The target is DNA-directed RNA polymerase subunit Rpo4 from Thermoprotei.

Target sequence: MSYEILEFHDVPAPIAKKLLEEFVSQISQRERIPDIIQSMLEYTKTISKCDSEKAEQLYTELKKMNLKEITIAMIINIRPKIVDELRTLLIFEDRIPDEEVLKEIIDLLDKYCPLET

Starting nanobody, numbered sequentially along the chain: QVQLVESGGGSVQAGGSLRLSCAASGNIDSIARMGWFRQGPGKEREGVASIYIIVGRAYYTDSVKGRFTISQDNAKNTIYLQMNSLKPEDTAMYFCAGQRWASFYFSGPEDADYWGRGTQVTVSS

Predicted starting complex, target first:
Amino acid sequence: MSYEILEFHDVPAPIAKKLLEEFVSQISQRERIPDIIQSMLEYTKTISKCDSEKAEQLYTELKKMNLKEITIAMIINIRPKIVDELRTLLIFEDRIPDEEVLKEIIDLLDKYCPLET
Amino acid sequence: QVQLVESGGGSVQAGGSLRLSCAASGNIDSIARMGWFRQGPGKEREGVASIYIIVGRAYYTDSVKGRFTISQDNAKNTIYLQMNSLKPEDTAMYFCAGQRWASFYFSGPEDADYWGRGTQVTVSS
């Protein structure tokens, strides 16, 4: 079995939720939603900690910081609260950003994905 | 294309205050950071203060901490540098600078994508 696996693991849950909702909206007029798609939608709703539109804006800003897409997905999904938690998510980065940079990332999280419900 | 226009330079006695302004125009949505550099006589251009526009986090070189404050008015696409307790060693040409990317290294002149013409600040004893 051979396949291209690099495209799916880089999508944060709130963004995946939006994409799944758009896909479901397009097909639900004519067809039953496949069970696997329904399960993915329920999973992304359960783990999402951030509004989908705000998560897209956050993704754009983190991408400008030259972070790898897998790192961005982990940051948005886990939503670290402090610099020490954020550091644990940088294992795939070639170079660890300075602490001031990590504080900027926490500030971005506070702006786009606030902790209050 | 971005244009940066400084104002507010001048002469002041030591201990005095000045406020610099830098208005940005053009393709300003591309600007992630703005800040101030200065160049004293016979010295290299050095970073003074900068601000990450989207979150408003400010940075200062050690020699100006507690004396200078950078701020922004996003409605006017303008940053300010409030310079208090000025010293003769603050005498320099002050340049507004902008950076397109949300890079973390806005400390040297090579990090800037856009420059203003500069405004002179002279602090006399």

Every structure and outcome here is a computer prediction, and none is a laboratory measurement.

The first mutant is S103Y, in CDR3. The starting nanobody has no reliably predicted binding position, so its Ser103 has no known partners. The calculation shows no preference between the two. The tyrosine lies against the target's Met65 and Asn66, but that alone is apparently not enough to help.

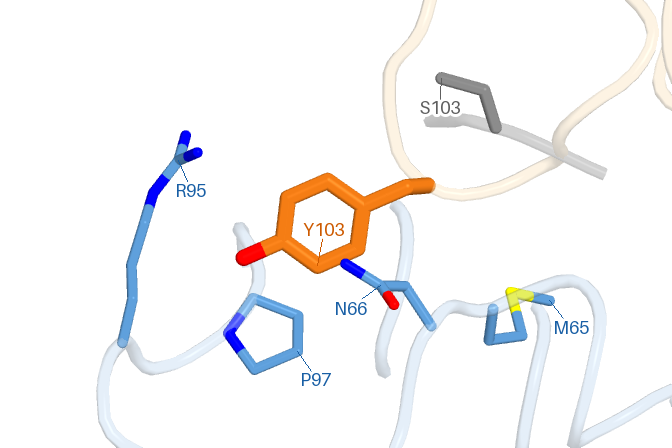
S103Y near the target's Met65, Asn66, Arg95 and Pro97, with the old side chain in gray, the new one in orange and target residues in blue. Here and below, any dashes link polar atoms that lie close in one sampled model; a bond that most other predictions lack is treated as absent in the text.

Y52P+I54V+F104I changes two CDR2 residues and one in CDR3 of the starting design, again with no established contacts. This mutant is expected to be a weaker binder. It has no dependable placement either, so contacts cannot explain the decline.

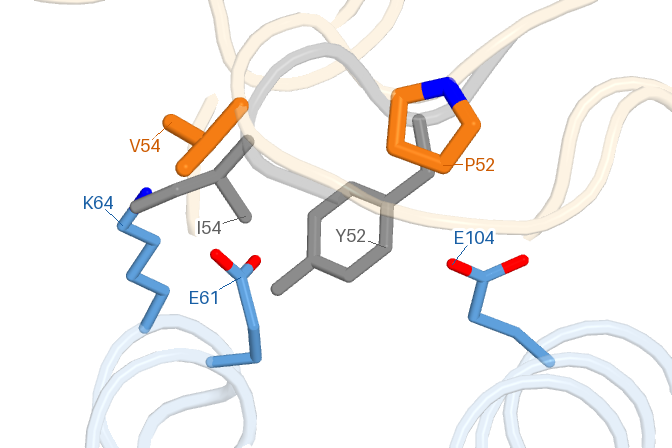
Y52P and I54V near the target's Glu61, Lys64 and Glu104, with the old binder overlaid on the new pose.

R33N+I54L+F104L alters one residue in each CDR of the same unplaced nanobody. The calculation disfavors it. The docking remains uncertain, and no single substitution can be blamed.

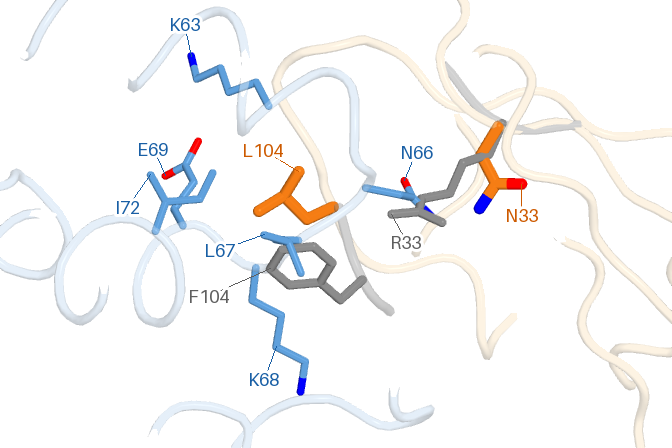
R33N and F104L near the target's Lys63, Asn66 and Glu69, with the old binder overlaid on the new pose.

V55T+W101K+S103Y pairs the tyrosine tried earlier with substitutions at the nanobody's Val55 and Trp101, whose partners are also unknown. The combination is expected to enhance affinity and becomes the running best.

A defined interface now appears. In CDR2, Thr55 hydrogen-bonds to the target's Glu104 and fits against Asp107 and Leu108. In CDR3, Lys101 hydrogen-bonds to the backbone of the target's Lys63 and rests on Lys64 and Asn66, while the nanobody's Tyr103 meets the target's Asn66 and Arg95. Threonine keeps valine's branched shape but adds a hydroxyl, which plausibly suits an acidic neighbor, though the three substitutions share the credit.

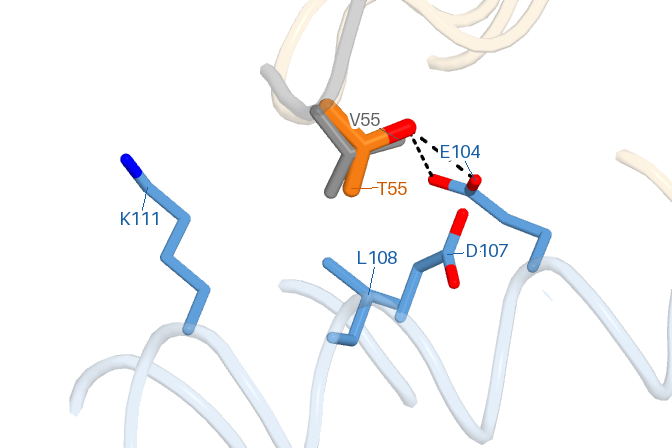
V55T beside the target's Glu104, Asp107, Leu108 and Lys111.

Y105S replaces a CDR3 tyrosine that lies against the target's Asp98 and Glu100 and hydrogen-bonds to Asp98 through its backbone. Predicted affinity is essentially unchanged, and the running best stays. Serine keeps the backbone bond and adds another to Asp98, while the nanobody's Arg57 gains contact with the target's Asp107. These gains may offset the lost contact with Glu100.

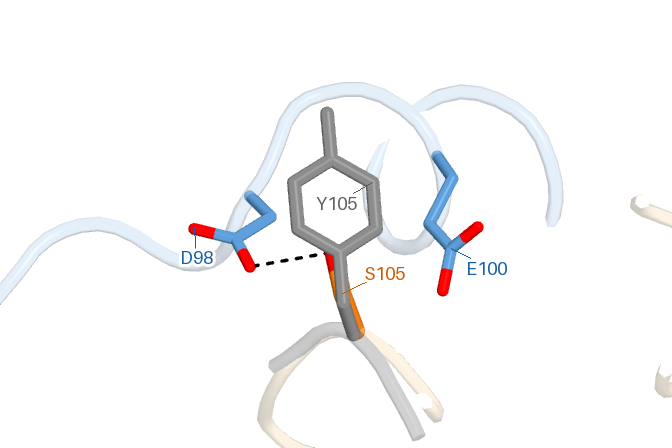
Y105S beside the target's Asp98 and Glu100.

I54V, now on its own, trims a CDR2 isoleucine nestled among the target's Glu61, Leu108, Lys111 and Tyr112. The mutant is favored by the calculation and is carried forward. Valine touches the same residues, so the contacts do not explain the gain. Perhaps the smaller hydrophobic side chain fits more comfortably between the leucine, the tyrosine ring and the carbon chains of the charged residues.

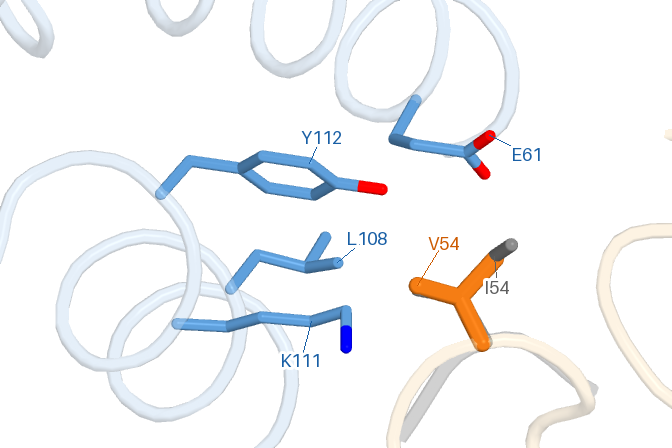
I54V among the target's Glu61, Leu108, Lys111 and Tyr112.

In S30D+F104Y+Y105W, the nanobody's Ser30 only grazes the target's Lys64, its Phe104 rests on Arg95 and Asp98, and its Tyr105 holds Asp98 by packing and a backbone hydrogen bond. These substitutions are expected to reduce affinity.

Asp30 stays as peripheral as the serine. The new Tyr104 hydrogen-bonds to the target's Arg95, but Trp105 merely brushes Glu100, and both positions lose their hold on Asp98. Larger rings may push this stretch of CDR3 out of place.

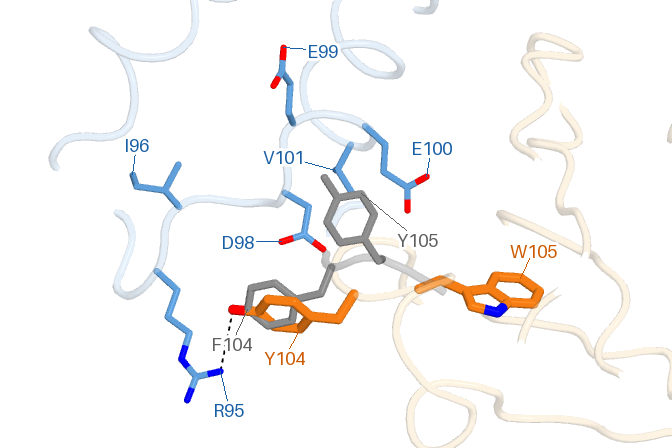
F104Y and Y105W near the target's Arg95, Asp98 and Glu100.

T55A shortens the CDR2 threonine that hydrogen-bonds to the target's Glu104 and sits against Asp107 and Leu108. A much weaker binder is expected, and the nanobody can no longer be placed with confidence. Alanine has neither the hydroxyl nor the branched shape, so either loss could matter. This single substitution points to Thr55 as an anchor.

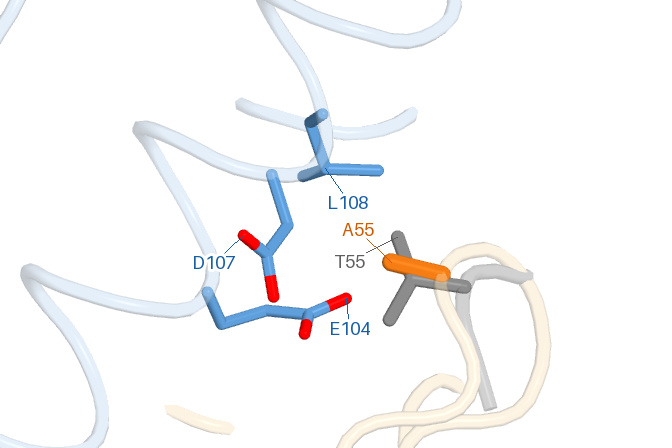
T55A beside the target's Glu104, Asp107 and Leu108.

F104G+Y105S+D111Y makes three changes in CDR3. The nanobody's Phe104 leans on the target's Arg95 and Asp98, its Tyr105 packs and bonds with Asp98, and its Asp111 has no consistent partner. The calculation favors this mutant, making it the running best.

Gly104 only skims the target's Asp98 and Val101, Ser105 preserves the backbone bond to Asp98, and the new Tyr111 makes no lasting contact. Over in CDR2, Tyr52 gains packing and a hydrogen bond with the target's Glu100. Shedding two rings may let the loops settle differently, although Y105S alone made no difference earlier and the contributions cannot be separated.

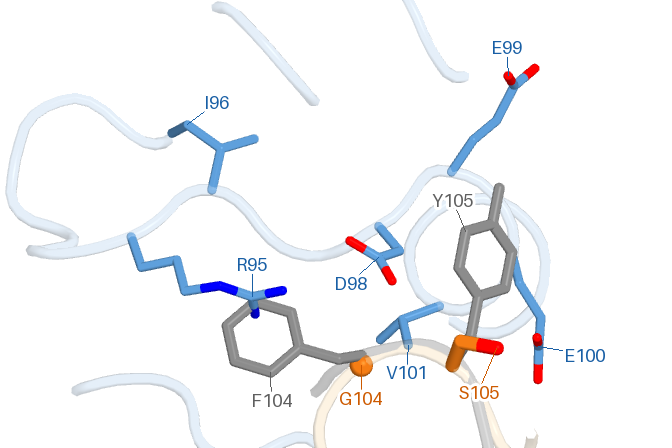
F104G and Y105S near the target's Arg95, Asp98, Glu100 and Val101.

Y52F+P109L removes the hydroxyl from that CDR2 tyrosine, which bonds to the target's Glu100 and lies against Glu100 and Glu104. It also replaces a CDR3 proline with no regular target contact. The result is expected to be a stronger binder, and both substitutions are kept.

Phe52 now sits on the target's Met65, Val101 and Glu104, and the backbone of the nanobody's Phe106 picks up a hydrogen bond to Glu100. Meanwhile, the nanobody's Arg57 leaves the target's Glu104, and its Lys101 loses the bond to Lys63. A nonpolar ring probably suits the methionine and valine well. Leu109 has no steady partner, but it could contribute by shaping the loop.

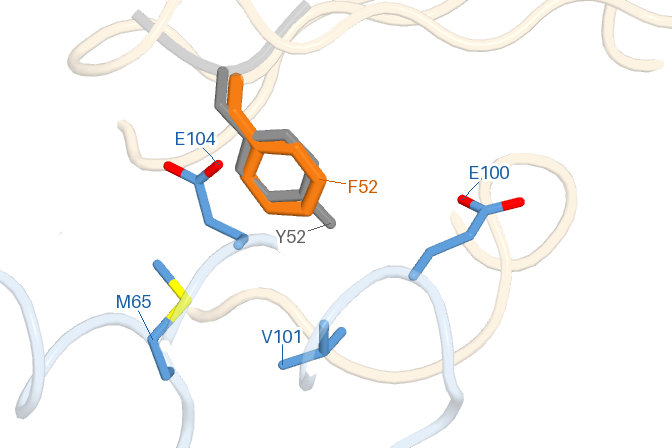
Y52F among the target's Met65, Glu100, Val101 and Glu104.

I31L swaps a CDR1 isoleucine that has only a glancing contact with the target's Lys64. The calculation rates it level with the running best, so it is not adopted. The Leu31 backbone hydrogen-bonds to Lys64, and the nanobody's Lys101 recovers its bond to the target's Lys63 backbone. Neither bond seems to count for much.

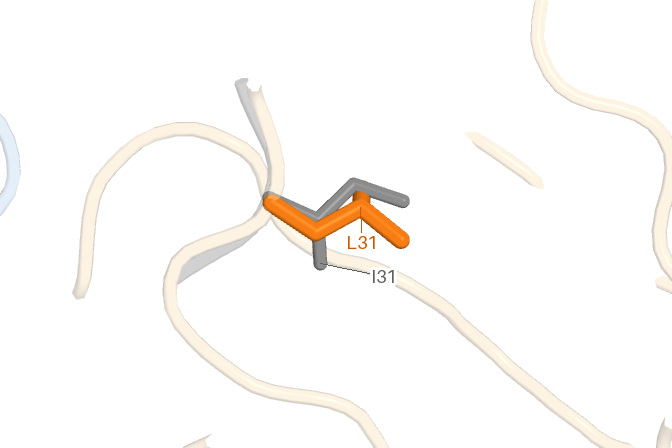
I31L, with no target residue near enough to draw.

D29S+I31L+A58T repeats that swap and adds two others. In CDR1, Asp29 bonds through its backbone to the target's Lys64, which Ile31 grazes, while Ala58 in CDR2 has no consistent contact. No real change in affinity is expected. Ser29 keeps the backbone bond, Leu31 only brushes Lys64 this time, and Thr58 finds no partner. A bond made by the backbone can plausibly survive a change of side chain.

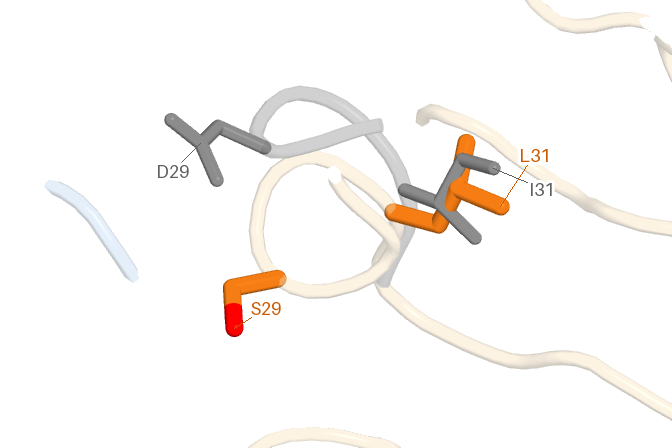
D29S and I31L, with the old binder overlaid on the new pose and no target residue near enough to draw.

I28V+D29S+R100E involves the nanobody's Ile28, which has no stable contact, Asp29 with its backbone bond, and Arg100 in CDR3, which skims the target's Lys64. The mutant is neither favored nor disfavored by the calculation. Each new residue behaves like the old one. Even reversing the charge at nanobody position 100 leaves just a faint contact, suggesting that this side chain lies at the margin.

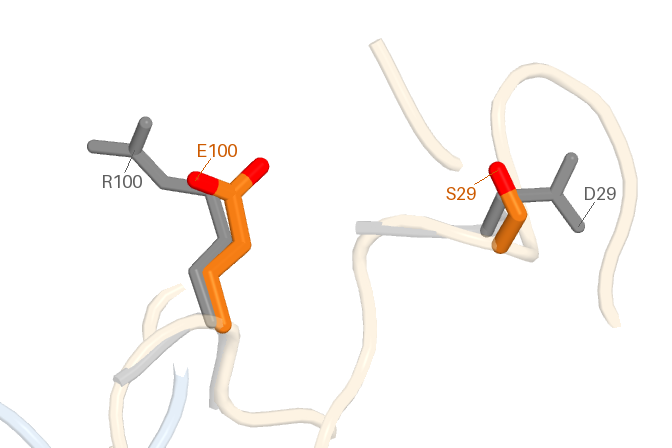
D29S and R100E, with no target residue in drawing range.

F52R puts a positive charge in place of the CDR2 ring resting on the target's Met65, Val101 and Glu104. It is expected to reduce affinity sharply.

The new contacts look attractive: Arg52 forms salt bridges with the target's Glu61 and Glu104, hydrogen-bonds to the Glu61 backbone, and touches Met65 and Leu108. However, the nanobody's Arg33 switches its salt bridge from the target's Glu100 to Glu104, and its Val54 loses Leu108 and Lys111. The arginine seems to win its ion pairs by disturbing the surrounding fit, at a site better served by an uncharged ring.

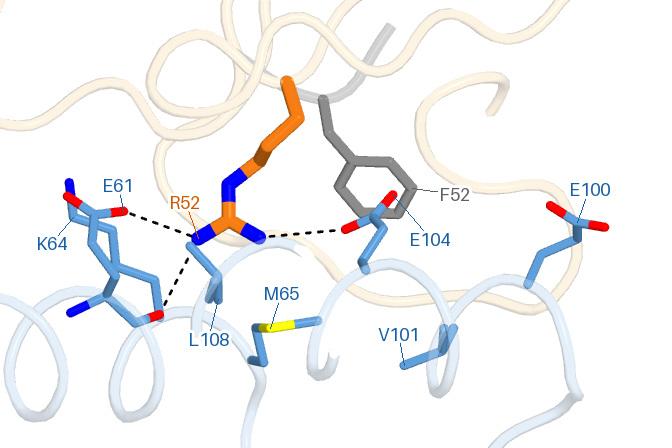
F52R among the target's Glu61, Met65, Val101, Glu104 and Leu108.

I31L+R100E combines substitutions at two nanobody residues that each graze the target's Lys64. Predicted binding strength stays about where it was, and the running best stands. As with I31L alone, the Leu31 backbone bonds to Lys64 and the nanobody's Lys101 bonds to the Lys63 backbone. The new glutamate hardly engages the target, which again fits a peripheral role.

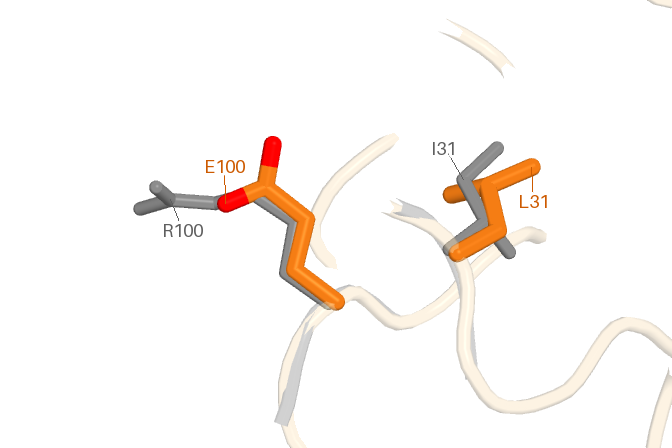
I31L and R100E, with no target residue close enough to show.

D29E+R33L+A102K changes three contacting residues. In CDR1, Asp29 makes its backbone bond to the target's Lys64, and Arg33 forms a salt bridge with Glu100. In CDR3, Ala102 bonds backbone to backbone with Lys64 and tucks against Met65. The calculation strongly disfavors this mutant and finds no reliable docking for it.

Leucine cannot replace the salt bridge, and a long lysine may not fit where alanine sits so close to the target. Position 29 tolerated serine, making it a less obvious suspect, but none of these substitutions is tested alone.

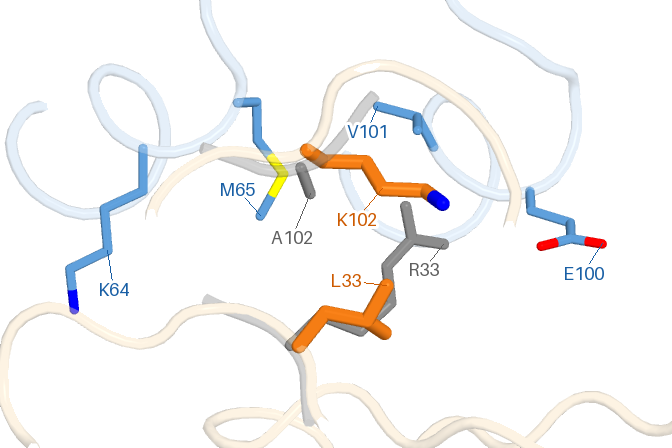
R33L and A102K near the target's Lys64, Met65, Glu100 and Val101.

I31G+R57W+G104L touches all three CDRs. The nanobody's Ile31 brushes the target's Lys64, its Arg57 lies along Lys103 and forms a salt bridge with Asp107, and its Gly104 skims Asp98, Glu100 and Val101. This mutant is expected to be a far weaker binder, and its placement becomes uncertain. Losing the Asp107 salt bridge is a plausible cause. The glycine could also loosen CDR1, and the leucine could crowd the rearranged CDR3.

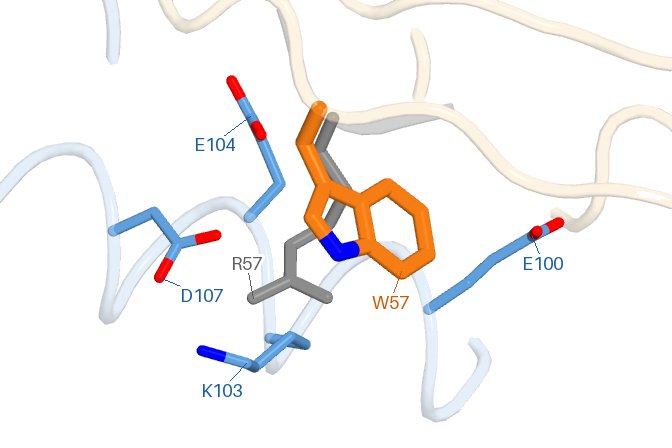
R57W near the target's Glu100, Lys103, Glu104 and Asp107.

The best design overall is therefore the one reached with Y52F+P109L, carrying Y52F+I54V+V55T+W101K+S103Y+F104G+Y105S+P109L+D111Y relative to the start. The calculation favors it over the starting nanobody by a wide margin, with moderate confidence in its interface.

Its sequence is: QVQLVESGGGSVQAGGSLRLSCAASGNIDSIARMGWFRQGPGKEREGVASIFIVTGRAYYTDSVKGRFTISQDNAKNTIYLQMNSLKPEDTAMYFCAGQRKAYGSFSGLEYADYWGRGTQVTVSS

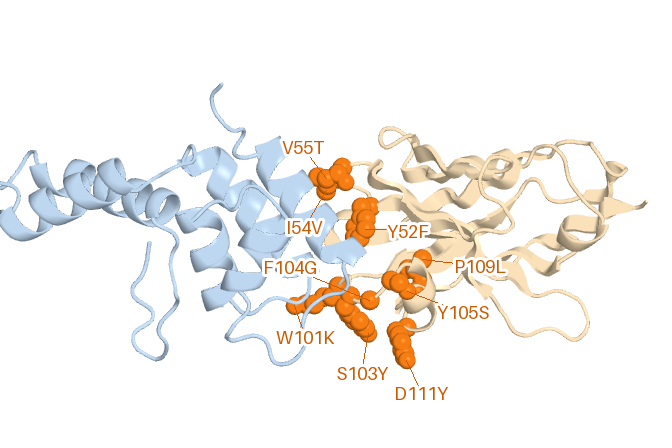
The whole final complex, with the target in pale blue, the binder in pale orange and side chains that differ from the start as orange spheres.

The predictions favor a binder that uses CDR2 to cover the target's helical surface around Met65, Val101, Glu104 and Leu108. That means a nonpolar ring at nanobody position 52, a compact valine at 54 against the target's Leu108 and Tyr112, and threonine at 55 to hydrogen-bond with Glu104. The nanobody's Arg33 and Arg57 pair with the target's Glu100 and Asp107 and appear worth keeping, although they are only ever replaced alongside other residues.

In CDR3, the preferred design has a small Ala102 whose backbone pairs with that of the target's Lys64, with Lys101 and Tyr103 resting on the target's Asn66. Small residues at nanobody positions 104 and 105 accompany a backbone bond from Phe106 to the target's Glu100. Nanobody positions 28, 29, 31, 58 and 100 accept some substitutions without predicted benefit.

The calculations argue against alanine at 55, arginine at 52, and combinations that remove either salt bridge or enlarge the residues at 102, 104 and 105. On this target, they favor preserving a close fit over adding charged contacts that disrupt it.